The target is a bacterial YbjN domain-containing protein: MRWLLVGVLGVVAGLNAAAQSSIAPSRTPHADPRVAQVLDAGSIRYSIDDDGDYRIINRIDSTRTQLCLVLSRTSTYGKIEVRDVISVAYKIAGDLPVRLMQRLLEQNSRTKIGAWAIQHEGDWTIVLFRTQIAADAELLPLLHAVLVVTMTADELEMELTGTDEY

The starting design is an 88-residue minibinder: DEEEELEEARKALHDFLMDLVDEASDDDDDDDEKYGEKEMVNEVMEEIDEDELKLMLEFAEEAKEGDATAQRAFNFLLRRLRRRARRR

Computed backbone of the complex, before any changes:
């Protein structure tokens, strides 16, 4: 998860951070070809980052884009193998305001698909929306997740830049 | 039976789009040159494939329940289809 946030920050920070994050490792992370096969079949544009995760940049309007990540790593519980689909909505130095944490938790209680989570990266607190799909999800479930996650993250970002309640 | 489900899905999306057109009096049609709102619906229905149809219906159903995120996802897909149809 920490590597995911570094990759996202690199894109936001003007697209040249990828060279800074690596110390010549002897191996390259593997992109899961199941995701590529599905995205290619749907003619969805994507790139693959240094961690092997699939980056999908959605243009919300003429001035805004939102990044969605489809992770190559999966999780297994018994026979169930799941894949994370996430988008970062916000980051802040230090702790997240309590009122914002409450707002996120209240939304989680109403959300049918996915949930807000936080991660710490150095001194930063990262707010992201995350859902799980079947690891071998076909095009429809994959795109559904990508769009829900993308739009949910963009909505919070717009809310936070358009208000001072937090 | 697959064909029947697809036709029902197409009818449902068409009806949903027509309802949106009937309710909208907005700035989205600031170019009125040859595309009436009814013609836009017809072009979208000609361009849409089966996966897009199912996806748009999923979001349309949630949007009818008041889910603003689903409405935005639906509108995003609609704009993508309209752009693709214009290139044809």
């Amino acid at each position: 998860m920490r590597w995911l946030l570094v990759g996202v920050l690199g894109v936001v920070a003007g697209l040249n951070a990828a060279a800074q994050s690596s110390i010549a490792p002897s191996r390259t992370p593997h992109a899961d070809p199941r995701v590529a096969q599905v995205l290619d079949a749907g003619s969805i544009r994507y790139s693959i980052d240094d961690d092997g995760d699939y980056r999908i940049i959605n243009r919300i309007d003429s001035t805004r884009t939102q990044l969605c990540l489809v992770l190559s790593r999966t999780s297994t519980y018994g026979k169930i193998e799941v894949r994370d689909v996430i988008s970062v909505a916000y980051k802040i130095a230090g702790d997240l305001p309590v009122r914002l944490m409450q707002r996120l938790l209240e939304q989680n209680s109403r959300t049918k698909i996915g949930a807000w989570a936080i991660q710490h990266e150095g001194d930063w607190t990262i707010v992201l929306f995350r859902t799980q799909i079947a690891a071998d999800a076909e095009l429809l479930p994959l795109l559904h997740a990508v769009l829900v996650v993308t739009m949910t993250a963009d909505e919070l970002e717009m809310e936070l830049t358009g208000t001072d309640e937090y | 039976d697959e064909e029947e489900e697809l036709e029902e899905a197409r009818k449902a999306l068409h009806d949903f789009l027509m309802d949106l057109v009937d309710e909208a009096s907005d700035d989205d049609d600031d170019d009125d040159e040859k595309y009436g709102e009814k013609e836009m619906v017809n072009e979208v229905m000609e361009e849409i494939d089966e996966d897009e149809l199912k996806l748009m219906l999923e979001f349309a159903e949630e949007a009818k329940e008041g889910d603003a995120t689903a409405q935005r996802a639906f509108n995003f897909l609609l704009r993508r289809l309209r752009r693709r149809a214009r290139r044809r």

The site is a largely hydrophobic helical surface, formed by target L139, L140, L143, H144, L147, V148 and M151. It is bordered by target K112, E155 and the strand from N58 to I60. The binder meets it with helices 3 and 4.

Nothing here is measured in a laboratory: structures and outcomes alike are computed predictions. Each step is compared with the parent, the best design so far. Residues belong to the binder unless marked as the target's.

## Step 1: Three tyrosines and a glutamate

Following K54→Y, F59→Y, T69→Y and A73→E, the complex is predicted to be far less stable. In the parent, K54 rests on target L140, F59 on target H144, L147 and V148, and T69 on target M151. The variant has no reliable pose. Added bulk, or a charge at 73 beside target L147 and M151, may be responsible.

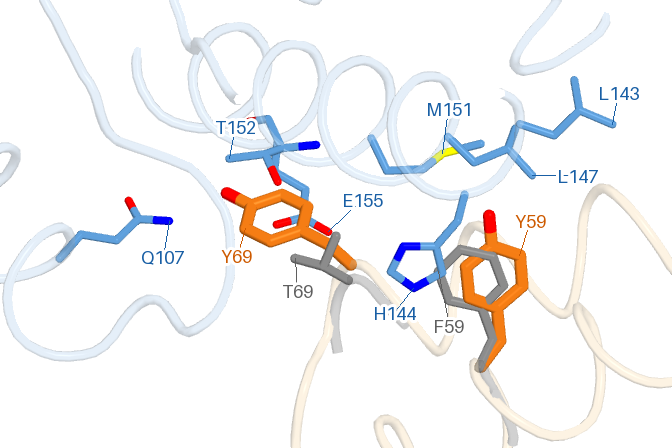
T69→Y and F59→Y laid onto the parent's pose near target H144, L147, M151 and E155, with old side chains gray, new ones orange and target residues blue. The close-ups each come from a single predicted structure, whose polar contacts are dashed; the text counts only contacts that most of the models share.

## Step 2: Positions 54, 59, 65 and 73

The predicted effect of K54→M, F59→L, E65→D and A73→S is much weaker binding. The binder cannot be placed with confidence. A shorter acid might strain the salt bridge from E65 to target K112, but the four effects cannot be separated.

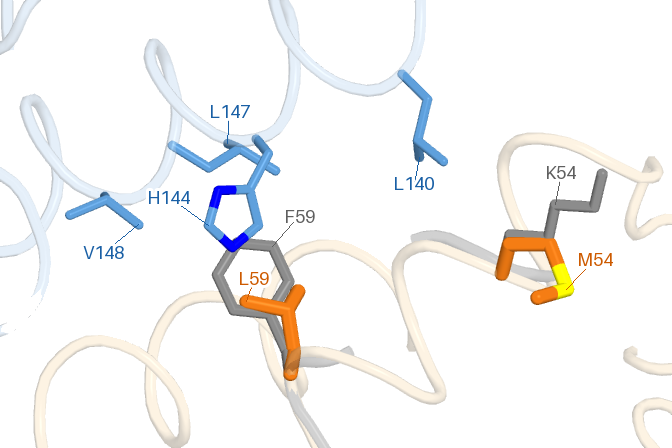
F59→L and K54→M laid onto the parent's pose beside target L140, H144, L147 and V148.

## Step 3: Along helix 4

For T69→E, R72→Y, F76→L and R80→E, the prediction is a large loss of affinity. In the parent, T69 hydrogen-bonds to target E155, and R72 pairs with target D154 and E155. The new contacts are uncertain, but removing a cation and adding an acid beside this acidic patch plausibly causes repulsion.

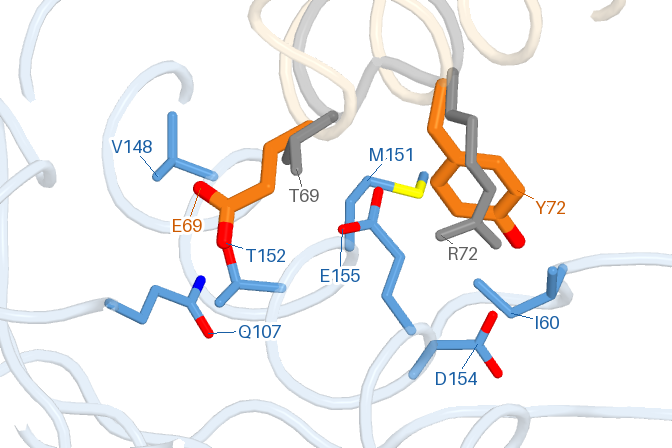
R72→Y and T69→E laid onto the parent's pose near target M151, D154 and E155.

## Step 4: Positions 51, 58, 68 and 72

In the model, D51→E, E58→K, A68→V and R72→H seem to hurt binding badly. No dependable pose emerges. In the parent, D51 lies against target L139, while E58 and A68 only graze the target. Losing the R72 salt bridges is one possible cause, since histidine is shorter and mostly neutral.

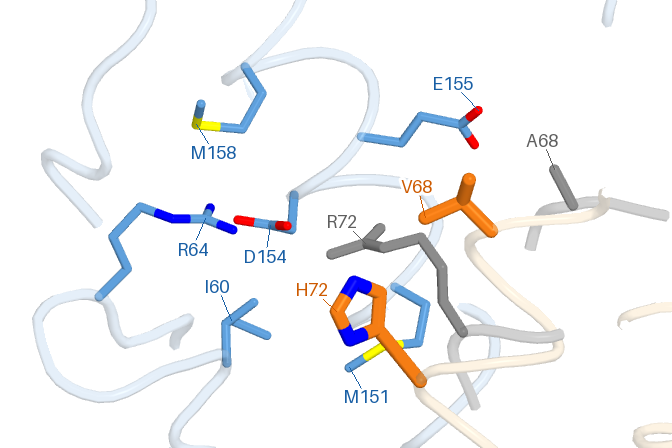
R72→H and A68→V with target R64, M151, D154 and E155.

## Step 5: A loop acid

When D26→E is modeled, the complex is destabilized. Neither loop residue touches the target steadily. Elsewhere, R79 and R80 gain hydrogen bonds to the backbone of target R59 and G42, respectively, so the contacts do not explain the loss.

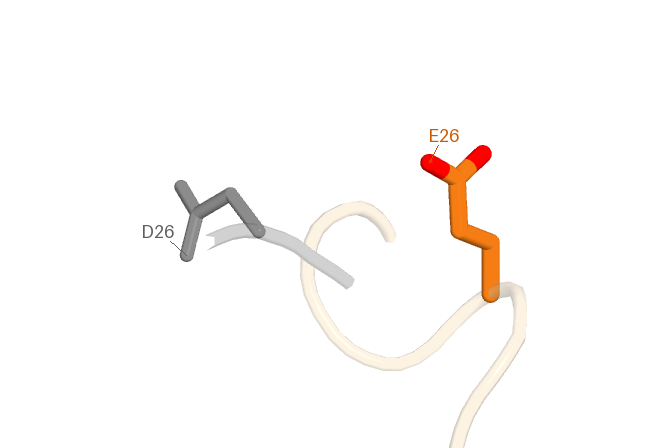
D26→E, with the parent laid onto the new pose and no target residue close enough to draw.

## Step 6: Positions 51, 59, 62 and 76

Following D51→T, F59→K, E62→A and F76→W, the modeled complex is far less stable. Its geometry is uncertain. The changes remove the salt bridge from E62 to target K112, put a charge near target L147, and enlarge the ring that lies on target N58, L147 and M151. Any of these could contribute.

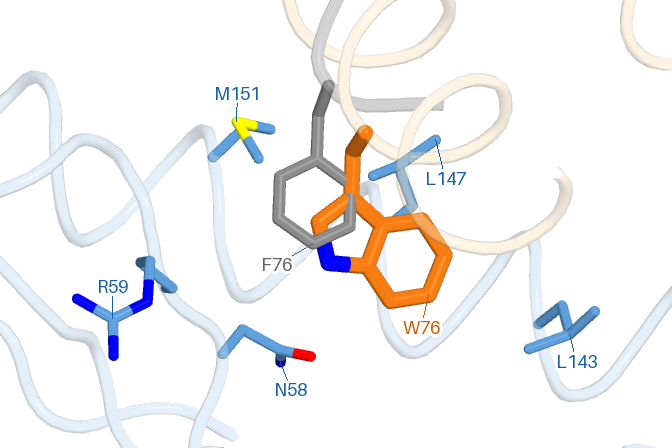
F76→W with target N58, R59, L143, L147 and M151.

## Step 7: Helices 1 and 3

The expected effect of F16→Y, L17→I, E52→G and E58→D is stronger binding. Positions 16, 17 and 52 make no lasting target contact before or after. Whereas E58 only brushes target L140 and H144, D58 sits against that histidine and hydrogen-bonds to it. The shorter acid may position its carboxylate better, though the other changes could share the credit. All four are carried forward in a new parent.

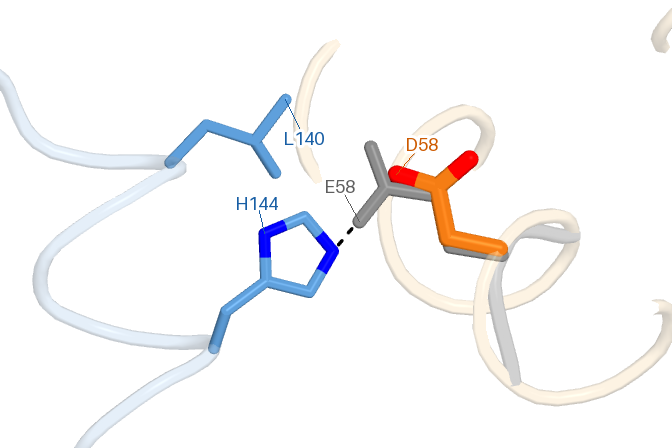
E58→D beside target L140 and H144, with the previous parent laid onto the new pose.

## Step 8: Positions 48, 62, 76 and 77

For I48→M, E62→R, F76→M and L77→V, the predicted outcome is a large drop in affinity. No clear binding mode remains. Arginine may repel target K112, formerly paired with E62, and replacing both F76 and L77 may leave target L147 poorly covered.

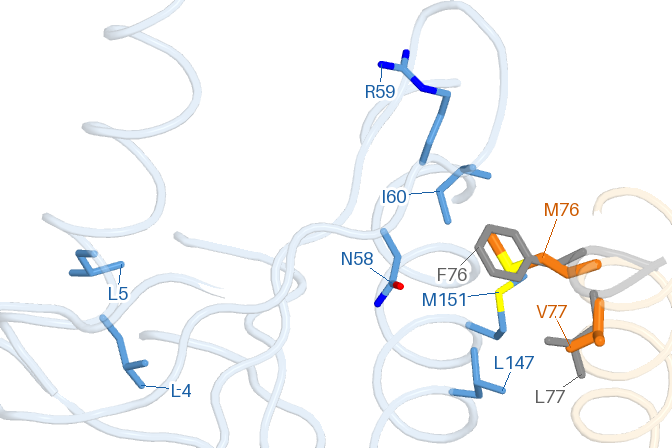
F76→M and L77→V with target N58, I60, L147 and M151.

## Step 9: A lysine in helix 2

K34→I seems about neutral for predicted binding. Neither side chain holds a contact with the target, which is consistent with the small consequence of removing this charge. The parent keeps K34.

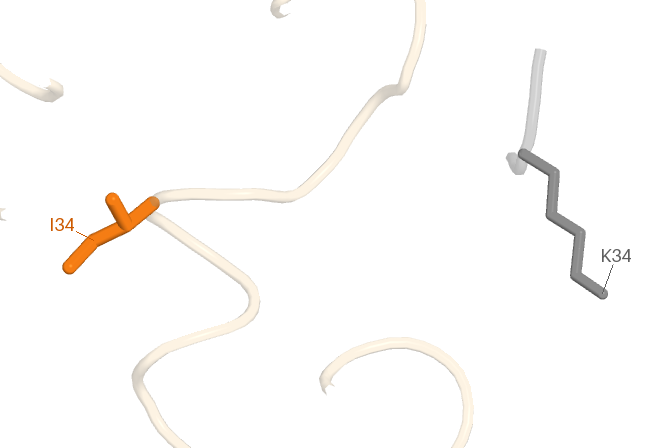
K34→I, with the parent laid onto the new pose and no target residue within drawing range.

## Step 10: Alanine at 62

When E62→A is modeled alone, the complex is destabilized. Glutamate forms a salt bridge with target K112, whereas alanine scarcely reaches it. The lost pairing probably accounts for the cost, and E62 stays.

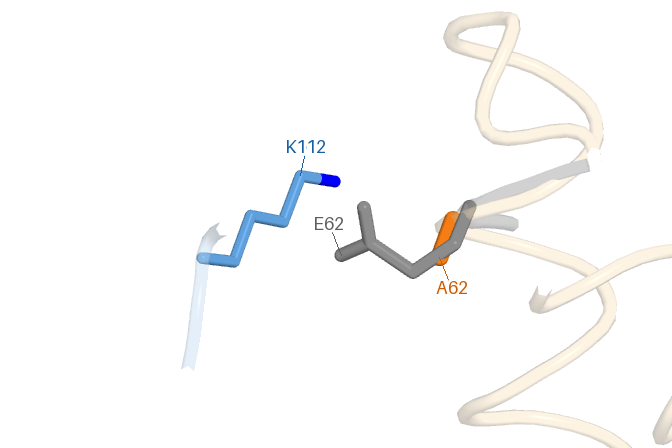
E62→A beside target K112.

## Step 11: Positions 58, 68, 76 and 77

Following D58→F, A68→V, F76→I and L77→N, the complex is predicted to be much less stable. The variant finds no convincing pose. Phenylalanine cannot reproduce the D58 hydrogen bond to target H144, and a smaller residue at 76 with a polar one at 77 may suit target L147 poorly.

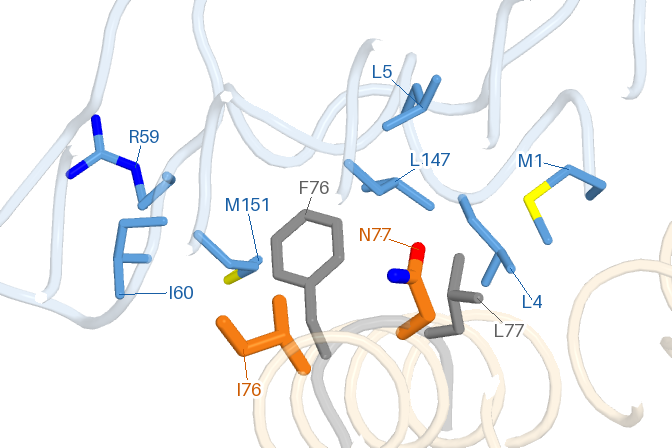
F76→I and L77→N laid onto the parent's pose near target I60, L147 and M151.

## Step 12: Leucine at 59

The computed effect of F59→L is that binding gets stronger. Phenylalanine touches target H144, L147 and V148, while leucine keeps only the histidine contact, and the pose shifts. Lost contacts do not explain a gain, but the smaller side chain may let the helices settle better. The change is carried forward. It also appears in step 2, on an earlier parent, showing that a poor combination can contain a useful change.

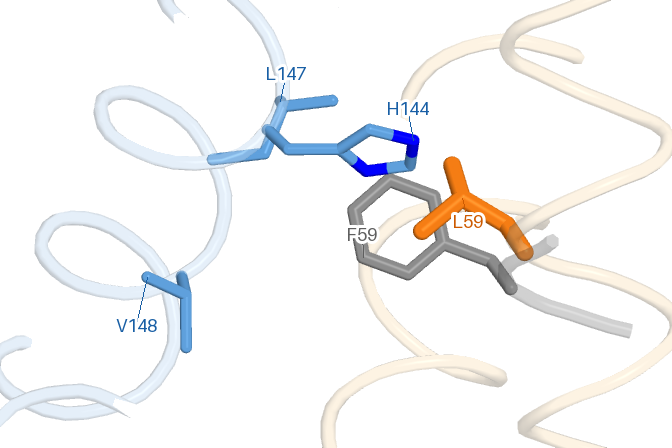
F59→L with target H144, L147 and V148.

## Step 13: Helix 4 and the terminus

For T69→N, R72→Y, F76→E and R88→H, the prediction is a steep loss of affinity. In the parent, T69 and R72 engage target E155, and F76 lies across target N58, I60, L147 and M151. The new pose is unresolved, but losing a salt bridge and bringing an acid to a mostly nonpolar patch are both likely penalties.

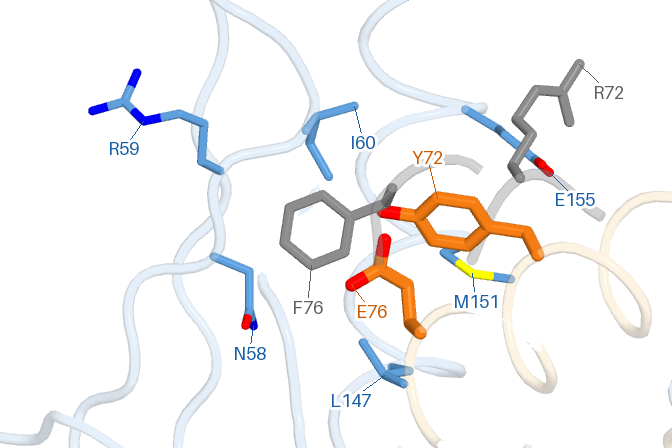
R72→Y and F76→E with target N58, I60, L147, M151 and E155.

## Step 14: Leucine at 62

E62→L appears to leave modeled binding about the same. Leucine rests against target K112 in place of the salt bridge. As the pose shifts, D67 pairs with that lysine, E65 lets go of it, and T69 loses its contact with target M151 and its hydrogen bond to target E155. The new contacts may offset these losses, which would explain why leucine fares better than alanine. The parent keeps E62.

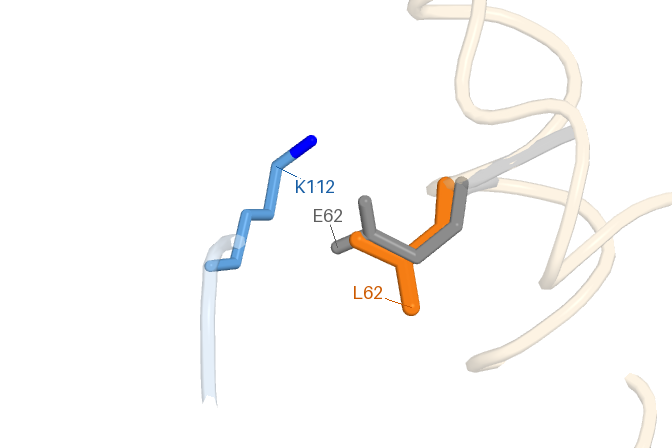
E62→L beside target K112.

## Step 15: Three aromatics and a glutamine

When I48→W, L77→Y, R84→Y and R88→Q are modeled, the complex is greatly destabilized. No trustworthy pose results. Of the original residues, only L77 steadily touches the target, at target L147. Tyrosine may crowd that spot, or the other changes may disturb the binder's fold.

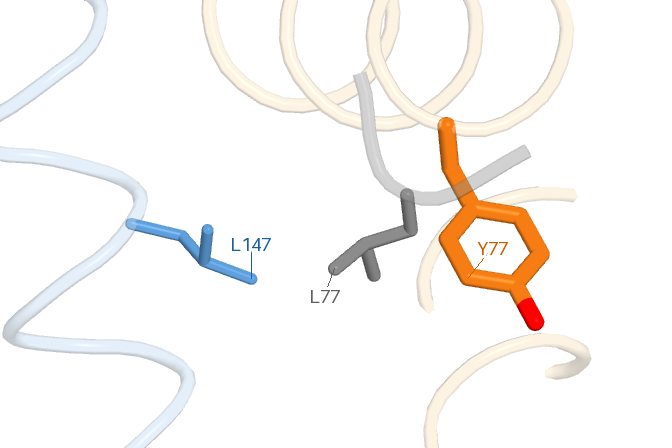
L77→Y laid onto the parent's pose beside target L147.

## Step 16: Serine at 69

Following T69→S, the predicted complex is far less stable. T69 lies against target M151 and E155 and hydrogen-bonds to the latter, while the variant cannot be placed reliably. Serine keeps the hydroxyl but lacks the methyl group, suggesting that threonine's branched shape matters. Because step 14 tolerates the loss of some T69 contacts, those contacts alone do not explain so large an effect.

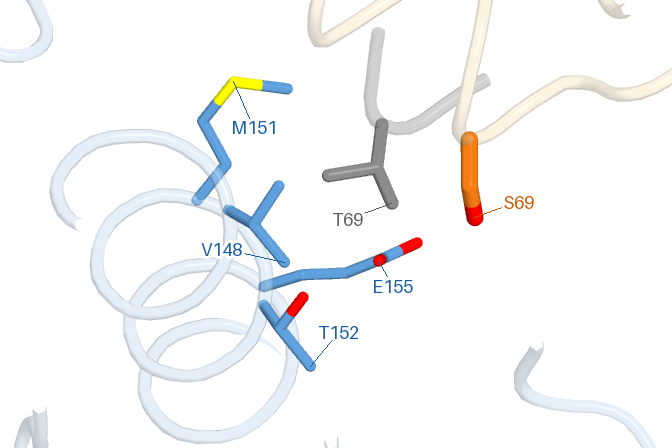
T69→S with target V148, M151, T152 and E155.

## Step 17: Positions 55, 65, 81 and 88

The predicted effect of L55→M, E65→K, L81→M and R88→A is much weaker binding. M55 retains leucine's contacts with target L140, L143, H144 and L147, and positions 81 and 88 still make no steady contact. The E65 salt bridge disappears, with K65 hardly touching target K112. In the shifted pose, D67 pairs with target K112 and T69 leaves target M151. Charge reversal is a plausible cause, but it is not tested alone.

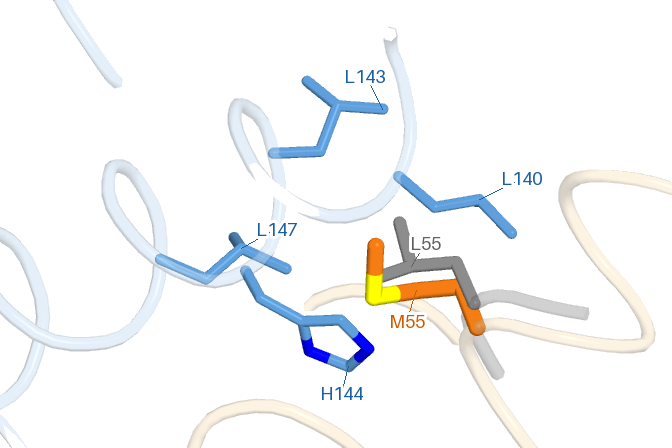
L55→M with target L140, L143, H144 and L147.

## The resulting design

The best design carries F16→Y, L17→I, E52→G, E58→D and F59→L. It is predicted to bind far better than the starting design, with a confidently modeled interface.

Its sequence is: DEEEELEEARKALHDYIMDLVDEASDDDDDDDEKYGEKEMVNEVMEEIDEDGLKLMLDLAEEAKEGDATAQRAFNFLLRRLRRRARRR

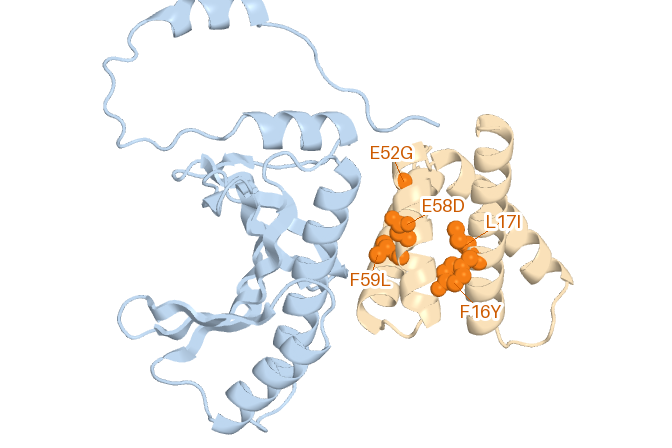
The whole final complex, with the target pale blue, the binder pale orange and side chains that differ from the start as orange spheres.

## What this target wants

The predictions favor a nonpolar center of well-fitted side chains. L55 covers target L140, L143, H144 and L147, F76 spans the target's helix and strand, and L77 adds cover on target L147. At 59, leucine is preferred to phenylalanine. Every variant replacing F76 or L77 fares much worse, although each carries other changes too.

Around this center, they favor complementary polar groups: D58 at target H144, E62 and E65 at target K112, T69 and R72 at target E155, and R79 at the backbone of target I60. Single changes support threonine over serine at 69, and glutamate or leucine over alanine at 62. With less certainty, since the evidence comes from combined changes, the predictions argue against cations facing target K112, acids facing target E155, and charges or extra bulk over the hydrophobic center.